Changing an antibody Fv against a Paenibacillus NHLP leader peptide family protein

The target, an NHLP leader peptide family natural product from Paenibacillus (possibly one domain of it): MITVPSDRENELREQVIEKAWADSAFRLHLLTDPKAAILKEFGIDIPAEFNLKVLEETDDTFYLVLPKKPDDKDSLTSQVCVPRW

The starting Fv: VH: EVQLQESGPSLVKPSQTLSLTCSVTGDSVTFFKWSWIRKFPGNKLEYMGYIMFNGDTYYHPSLKSRISITRDTSKNQYYLQLNSVTTEDTATYYCARDLLYYWGQGTSVTVSS VL: DIVLTQSPATLSVTPGDSVSLSCRASQSISKNLHWYQQKSHESPRLLIKYATLLASGIPSRFSGSGSGTDFTLSINSVETEDFGMYFCQQNYDSPYTFGGGTKLEIK

The two are predicted to dock like this:
Amino acid sequence: MITVPSDRENELREQVIEKAWADSAFRLHLLTDPKAAILKEFGIDIPAEFNLKVLEETDDTFYLVLPKKPDDKDSLTSQVCVPRW
Amino acid sequence: EVQLQESGPSLVKPSQTLSLTCSVTGDSVTFFKWSWIRKFPGNKLEYMGYIMFNGDTYYHPSLKSRISITRDTSKNQYYLQLNSVTTEDTATYYCARDLLYYWGQGTSVTVSS
Amino acid sequence: DIVLTQSPATLSVTPGDSVSLSCRASQSISKNLHWYQQKSHESPRLLIKYATLLASGIPSRFSGSGSGTDFTLSINSVETEDFGMYFCQQNYDSPYTFGGGTKLEIK
């Protein structure tokens, strides 16, 4: 499934990040059980077949995220209504 | 550009139900949180409640016996229903999105005999 | 309910003055405190989110500080368009609540 972040997904991601920076209880919940934290705070029910992993950068650690390698043009398989962060 | 517009009656009699509509353009009511806020005479604001992504609602406890927030995704609208109104419900009612970045212009509602 | 207490209720200033408005929460809310401005006959406008983050399109003379229970909105060199009502609002816990407001008026 190949998706491109939309303006709506980017805005939602920013809200999640800003809340996590501002609220230590939400941040802990997001790091330990991200799907539950997102559901409780935003009402977003991420389907069970998807996993969400939240990573926290530090002063000396950053992440290069390698997207799934496209074999074919898989745009039709990206029909699930789940934010791509 | 996201726009919100409140509509509904400007005068409601005590004990009746206040029904307001928020019409949304430039965004979908199925994303984010969609709120109702009111401002009383004397400049006091109250966060009445919201409806979020999955249709779940939150209501201020003092209102939860009388309030309902619903939406119609086919019309891109969401609604406020407030039952059994009194003169203390006289206020300007606003619809708003999320961290209240986008607000409607507000609609003045008077509850009077 | 988390009570937000704003002080002073009214603040009279001359354009060019710098001012600070206070919001105190009845319990710790971390940085879940947002500031709004409402001028006469207008809808509220978001100024500061999460205590310190300037909202898009808001002039840099506005700034916010604080965490926990004590929060401050600062306006450096007040301009004539800044007069109006200022509200703090918390989204830490339900019910979400607003402060009682501070009126910023011309001296």

The site is mostly helical. Target R8, E11, L12, E14, Q15, E18, K19 and A22 lead into a turn at D23, followed by S24 and A25. A second patch runs from helical L39 to F42 into a loop at G43 and I44. The heavy chain covers R8 to Q15 and that second patch, while the light chain covers E18 to D23. Numbering is sequential along each chain, with no antibody scheme applied.

Every structure and outcome here is a computed view of the interface, and none is a lab measurement. Each trial is compared with the reference, meaning the best design up to that point.

Trial 1. With light-chain Y to R at position 50, predicted binding gets much worse. The CDR-L2 tyrosine lies against target E18, K19 and A22, whereas the arginine variant has no reliable pose. Arginine could in principle pair with E18, but it gives up a flat ring and brings positive charge near K19. Losing the ring's fit is a plausible cause. The tyrosine stays.

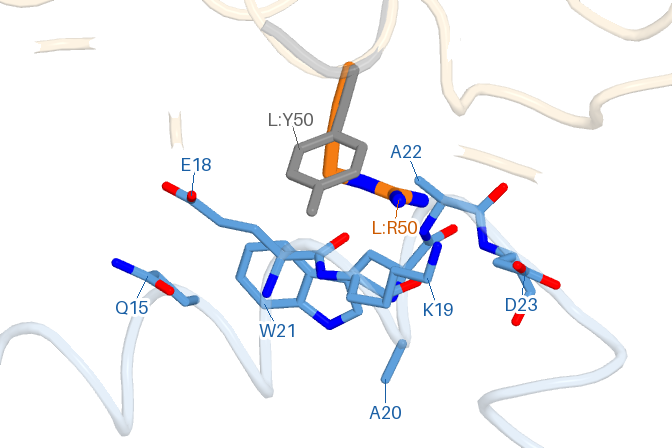
Light-chain Y to R at position 50, laid onto the earlier design's pose near target E18, K19 and A22, with the old side chain gray, the new one orange and target residues blue. In every panel, a dashed line is a polar contact in that particular model; a bond that most other predictions lack is treated as absent in the text.

Trial 2. The variant with heavy-chain R to D at position 97 is expected to bind far less avidly than the reference. This CDR-H3 arginine forms a salt bridge with target E11, and with aspartate the complex cannot be placed confidently. The likely problem is an acid facing another acid, with heavy-chain D98 already close to E11. The change is dropped.

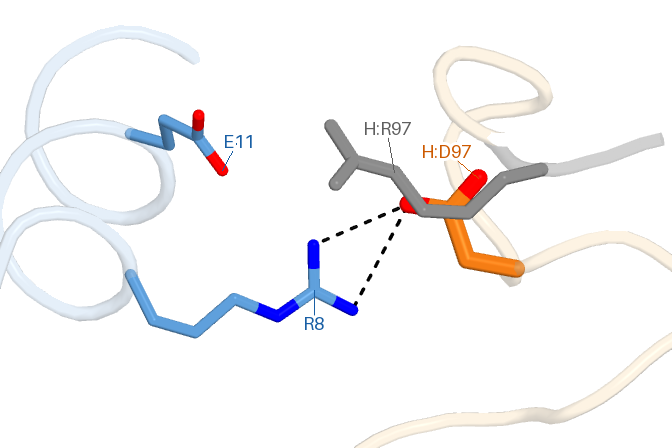
Heavy-chain R to D at position 97, with target R8 and E11.

Trial 3. Relative to the reference, heavy-chain F to L at position 53 is predicted to bind about the same. Both side chains rest on target I44 from CDR-H2, which suggests that this hydrophobic contact has no need of an aromatic ring. The reference is unchanged.

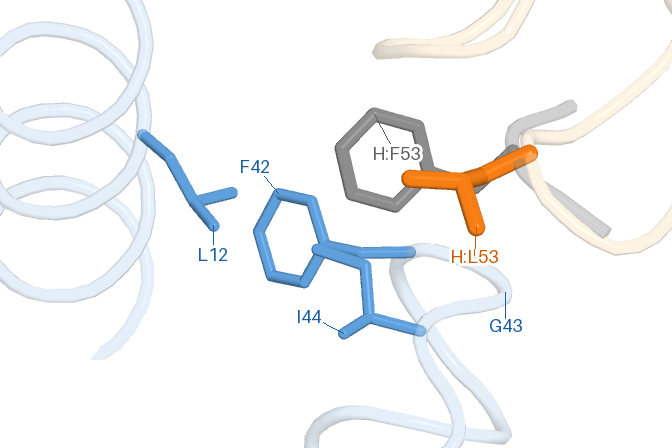
Heavy-chain F to L at position 53, with target L12, F42, G43 and I44.

Trial 4. As for heavy-chain D to G at position 98, modelled binding gets worse. The aspartate hydrogen-bonds to target Q15, although it sits near the like charge of E11. Glycine removes both features and yields no trustworthy pose. The lost hydrogen bond or a floppier CDR-H3 could be responsible. D98 is retained.

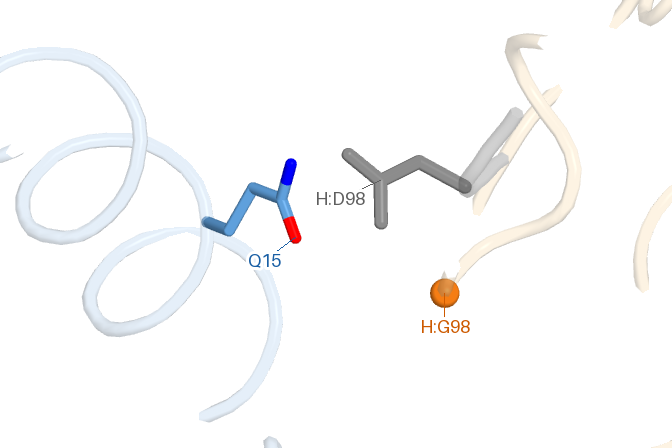
Heavy-chain D to G at position 98, with target Q15.

Trial 5. The variant combining heavy-chain L to N at position 99 with light-chain Y to K at position 92 is predicted to bind more avidly than the reference. Heavy-chain L99 has no steady contact, and asparagine just brushes target Q15. In CDR-L3, the tyrosine only grazes target D23, while lysine makes a salt bridge to it. That charge pair is the more obvious explanation, but neither change is tested alone. Both go into the new reference.

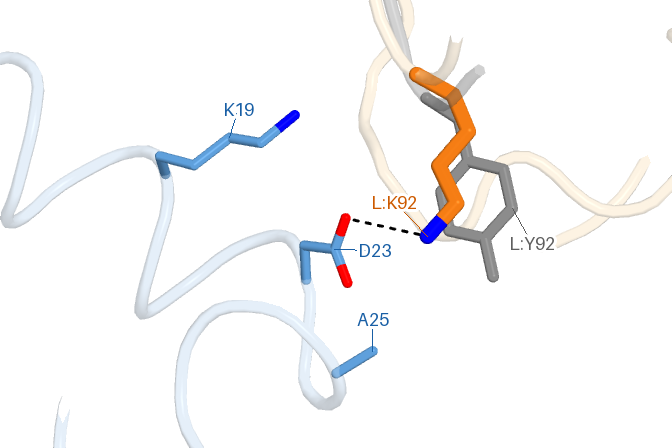
Light-chain Y to K at position 92, with target K19, D23 and A25.

Trial 6. Against this reference, light-chain S to E at position 30 is computed to bind better. The CDR-L1 serine hardly reaches target A22 and D23. The longer glutamate packs against D23 and hydrogen-bonds to both the backbone and side chain of S24, and light-chain N32 picks up packing on D23 too. These gains apparently outweigh having two acids close together, perhaps helped by light-chain K92 offsetting the charge. E30 is carried forward.

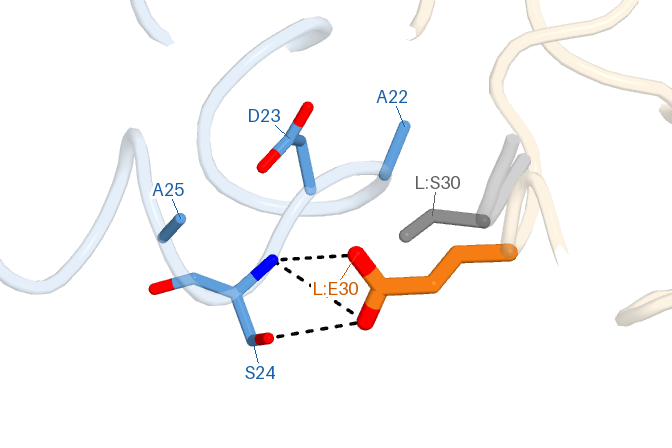
Light-chain S to E at position 30, with target A22, D23, S24 and A25.

Trial 7. When it comes to heavy-chain F to P at position 53, predicted binding improves. In the reference, phenylalanine touches target I44 and D45, while proline sits against G43 and I44. Nearby, heavy-chain F31 gains packing on target L12, and heavy-chain F32 on Q15. Since leucine made no difference here, proline's compact ring or restricted backbone may be what lets the loops settle against the target. This becomes the reference.

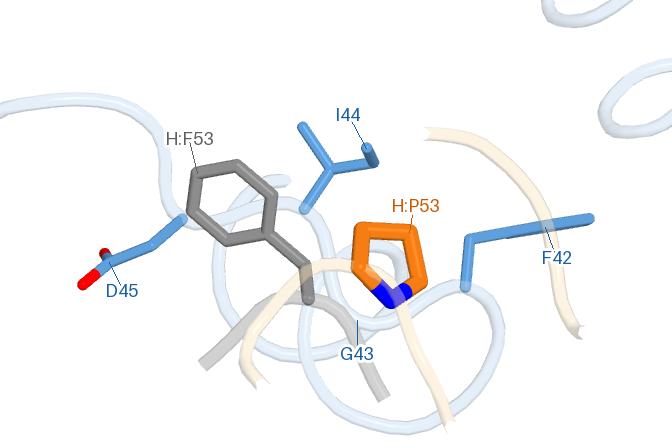
Heavy-chain F to P at position 53, with target F42, G43, I44 and D45.

Trial 8. The variant with light-chain N to V at position 32 is expected to bind about as well as the reference. Asparagine hydrogen-bonds to target K19 and D23 and packs on D23, whereas valine simply packs against A22 and D23. Light-chain N91 also loses its backbone hydrogen bond to K19, and light-chain K92 gains packing on D23. Nonpolar contact seems to make up for the lost polar bonds. N32 stays.

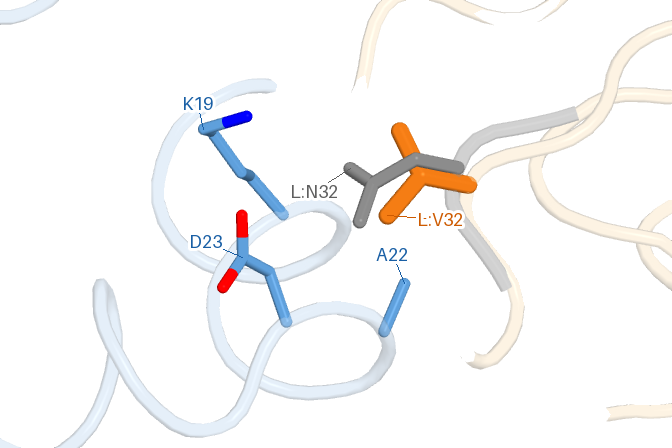
Light-chain N to V at position 32, with target K19, A22 and D23.

Trial 9. Relative to the reference, heavy-chain F to L at position 31 plus heavy-chain M to L at position 52 is predicted to bind much the same. F31 in CDR-H1 spans target R8, L12 and I44, but leucine reaches only R8. At position 52, leucine keeps methionine's packing on target F42 and G43. Heavy-chain K33 loses its salt bridge and hydrogen bond to target E41. Meanwhile heavy-chain G26 and D27 gain contacts with target R8, which also comes near the like charge of heavy-chain R97. Gains and losses may cancel, and neither change is kept.

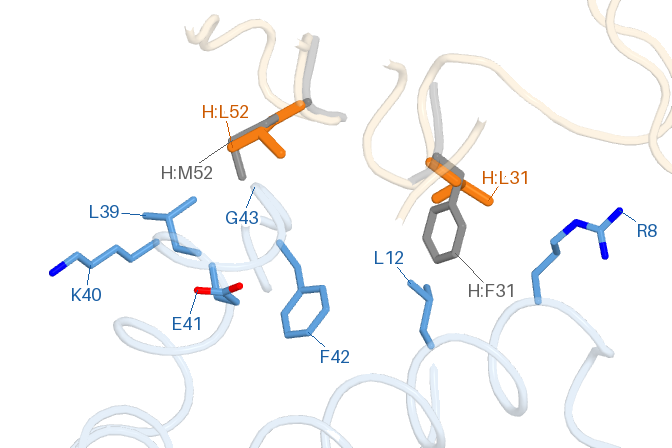
Heavy-chain M to L at position 52 and F to L at position 31, with target R8, L12 and L39 through G43.

Trial 10. With heavy-chain F to L at position 31 and heavy-chain W to S at position 34, modelled binding stays where it was. Leucine again touches only target R8, and neither residue at position 34 makes steady contact. Heavy-chain K33 lets go of target E41, and heavy-chain R97 of E11. Heavy-chain D27 now packs on R8, and heavy-chain D98 forms a salt bridge with R8 while lying near E11. The charged pairs seem able to rearrange at little cost, so trial 2 may reflect the introduced acid more than the missing bridge. The reference stands.

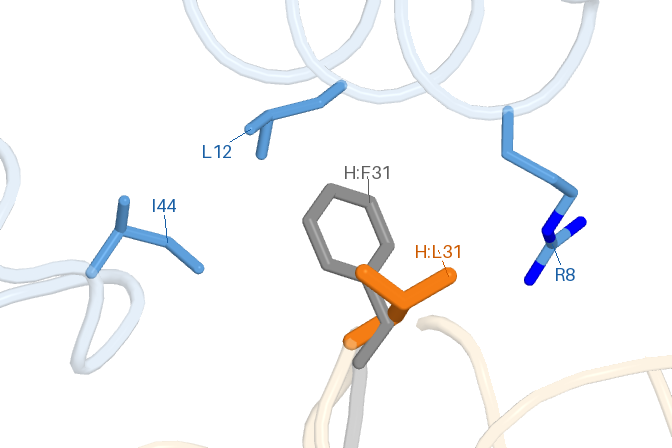
Heavy-chain F to L at position 31, with target R8, L12 and I44.

Trial 11. The variant with only heavy-chain F to L at position 31 is predicted to bind about as avidly as the reference. Contact with target L12 and I44 disappears. Heavy-chain G26 gains a backbone hydrogen bond to target R8 and heavy-chain D27 packs against it, possibly compensating, though R8 also nears heavy-chain R97. Heavy-chain K33 keeps its hold on E41, so leucine here does not by itself break that pair. F31 stays.

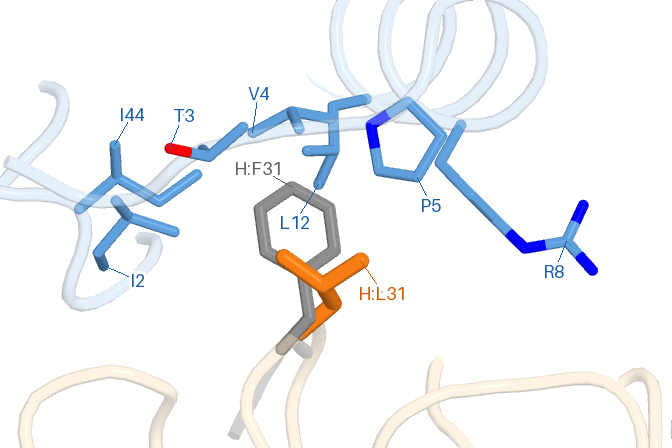
Heavy-chain F to L at position 31, with target I2 through P5, R8, L12 and I44.

Trial 12. Compared with the reference, heavy-chain M to L at position 52 together with light-chain L to R at position 54 is computed to bind about equally. Leucine at 52 still covers target F42 and G43, and light-chain position 54 has no steady contact before or after. Heavy-chain K33 loses its bonds to target E41, while heavy-chain D98 regains a hydrogen bond to Q15. Neither change is adopted.

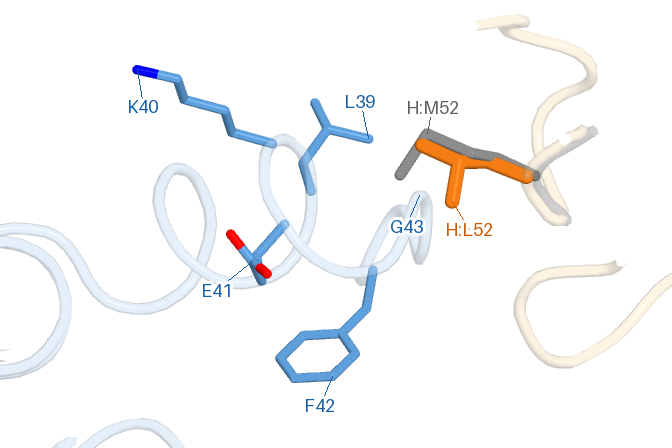
Heavy-chain M to L at position 52, with target L39 through G43.

Trial 13. As for heavy-chain M to L at position 52 alone, predicted binding holds level. Packing on target F42 and G43 persists, so either hydrophobic side chain appears to serve. This change is enough to separate heavy-chain K33 from target E41, and with nothing gained in exchange, that pair seems to contribute little. M52 remains.

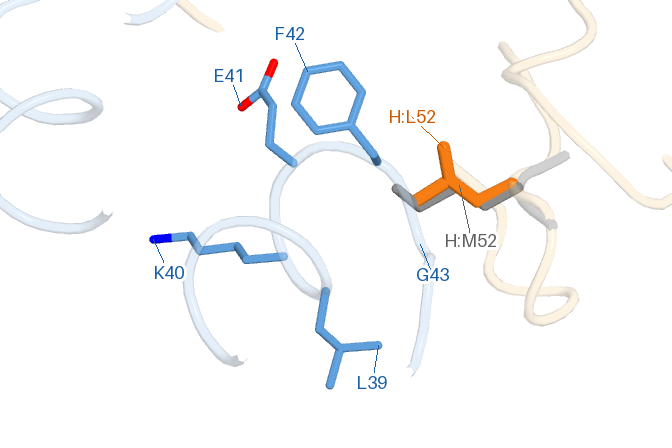
Heavy-chain M to L at position 52, with target L39, K40, E41, F42 and G43.

Trial 14. The variant with light-chain Y to D at position 50 is expected to bind less avidly than the reference. Of tyrosine's packing on target E18, K19 and A22, aspartate keeps only A22, and it puts negative charge beside E18. A new hydrogen bond from light-chain N32 to the A22 backbone does not make up the difference. With both charges faring badly here, the broad ring is probably what matters. Y50 stays.

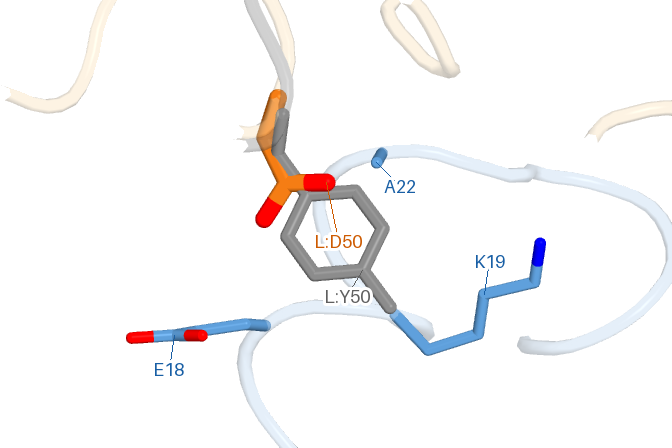
Light-chain Y to D at position 50, with target E18, K19 and A22.

Trial 15. Relative to the reference, heavy-chain N to Q at position 54 is predicted to bind about the same. Glutamine still packs against target G43, but the backbone-to-backbone hydrogen bond to that residue is gone. Heavy-chain P53 gains contact with target F42, which may offset the loss. N54 is retained.

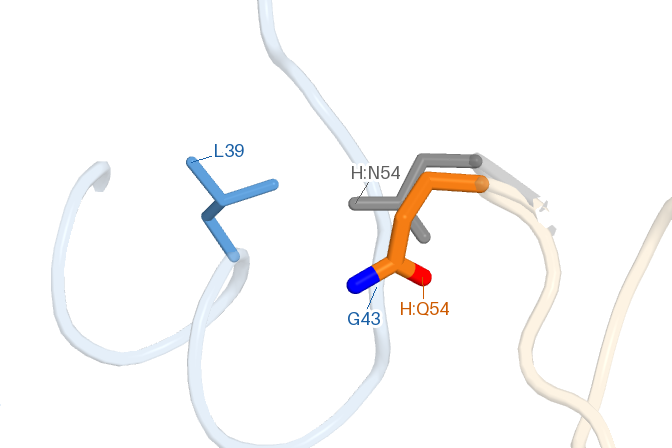
Heavy-chain N to Q at position 54, with target L39 and G43.

Trial 16. With light-chain L to D at position 53, computed binding is essentially unchanged. Leucine leans on target E18, while aspartate makes no steady contact. The position appears peripheral enough for an acid to stay clear of E18. The change is not kept.

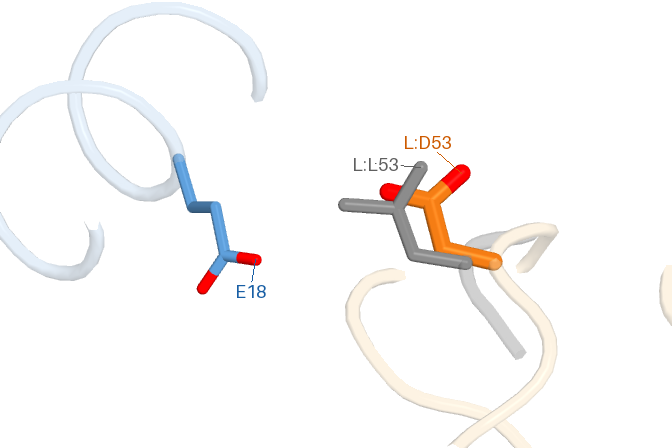
Light-chain L to D at position 53, with target E18.

The best design overall comes from trial 7. It carries heavy-chain P53 and N99 with light-chain E30 and K92, has a confidently modelled interface, and is predicted to bind far better than the start.

Its sequence: VH: EVQLQESGPSLVKPSQTLSLTCSVTGDSVTFFKWSWIRKFPGNKLEYMGYIMPNGDTYYHPSLKSRISITRDTSKNQYYLQLNSVTTEDTATYYCARDNLYYWGQGTSVTVSS VL: DIVLTQSPATLSVTPGDSVSLSCRASQSIEKNLHWYQQKSHESPRLLIKYATLLASGIPSRFSGSGSGTDFTLSINSVETEDFGMYFCQQNKDSPYTFGGGTKLEIK

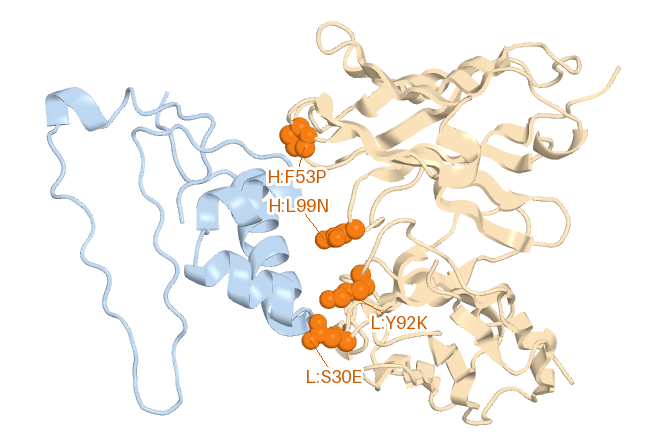
The whole final complex, with the target pale blue, the binder pale orange and side chains that differ from the start as orange spheres.

So what does this target want? On the light chain, the predictions favor tyrosine at 50, lying across target E18, K19 and A22, and glutamate at 30, reaching S24. They also favor lysine at 92 facing target D23, though its benefit is seen only alongside heavy-chain N99. On the heavy chain, they favor arginine at 97 by target E11, aspartate over glycine at 98, and proline at 53 against target G43 and I44.

There is more latitude elsewhere. Heavy-chain 31 and 52 accept leucine, heavy-chain 54 accepts glutamine, light-chain 32 accepts valine and light-chain 53 accepts aspartate, all without predicted gain. The changes to avoid are arginine or aspartate at light-chain 50, aspartate at heavy-chain 97 and glycine at heavy-chain 98. Judge a nearby like charge by what comes with it: the acid that adds hydrogen bonds improves predicted binding, while those that displace the tyrosine ring or the arginine weaken it.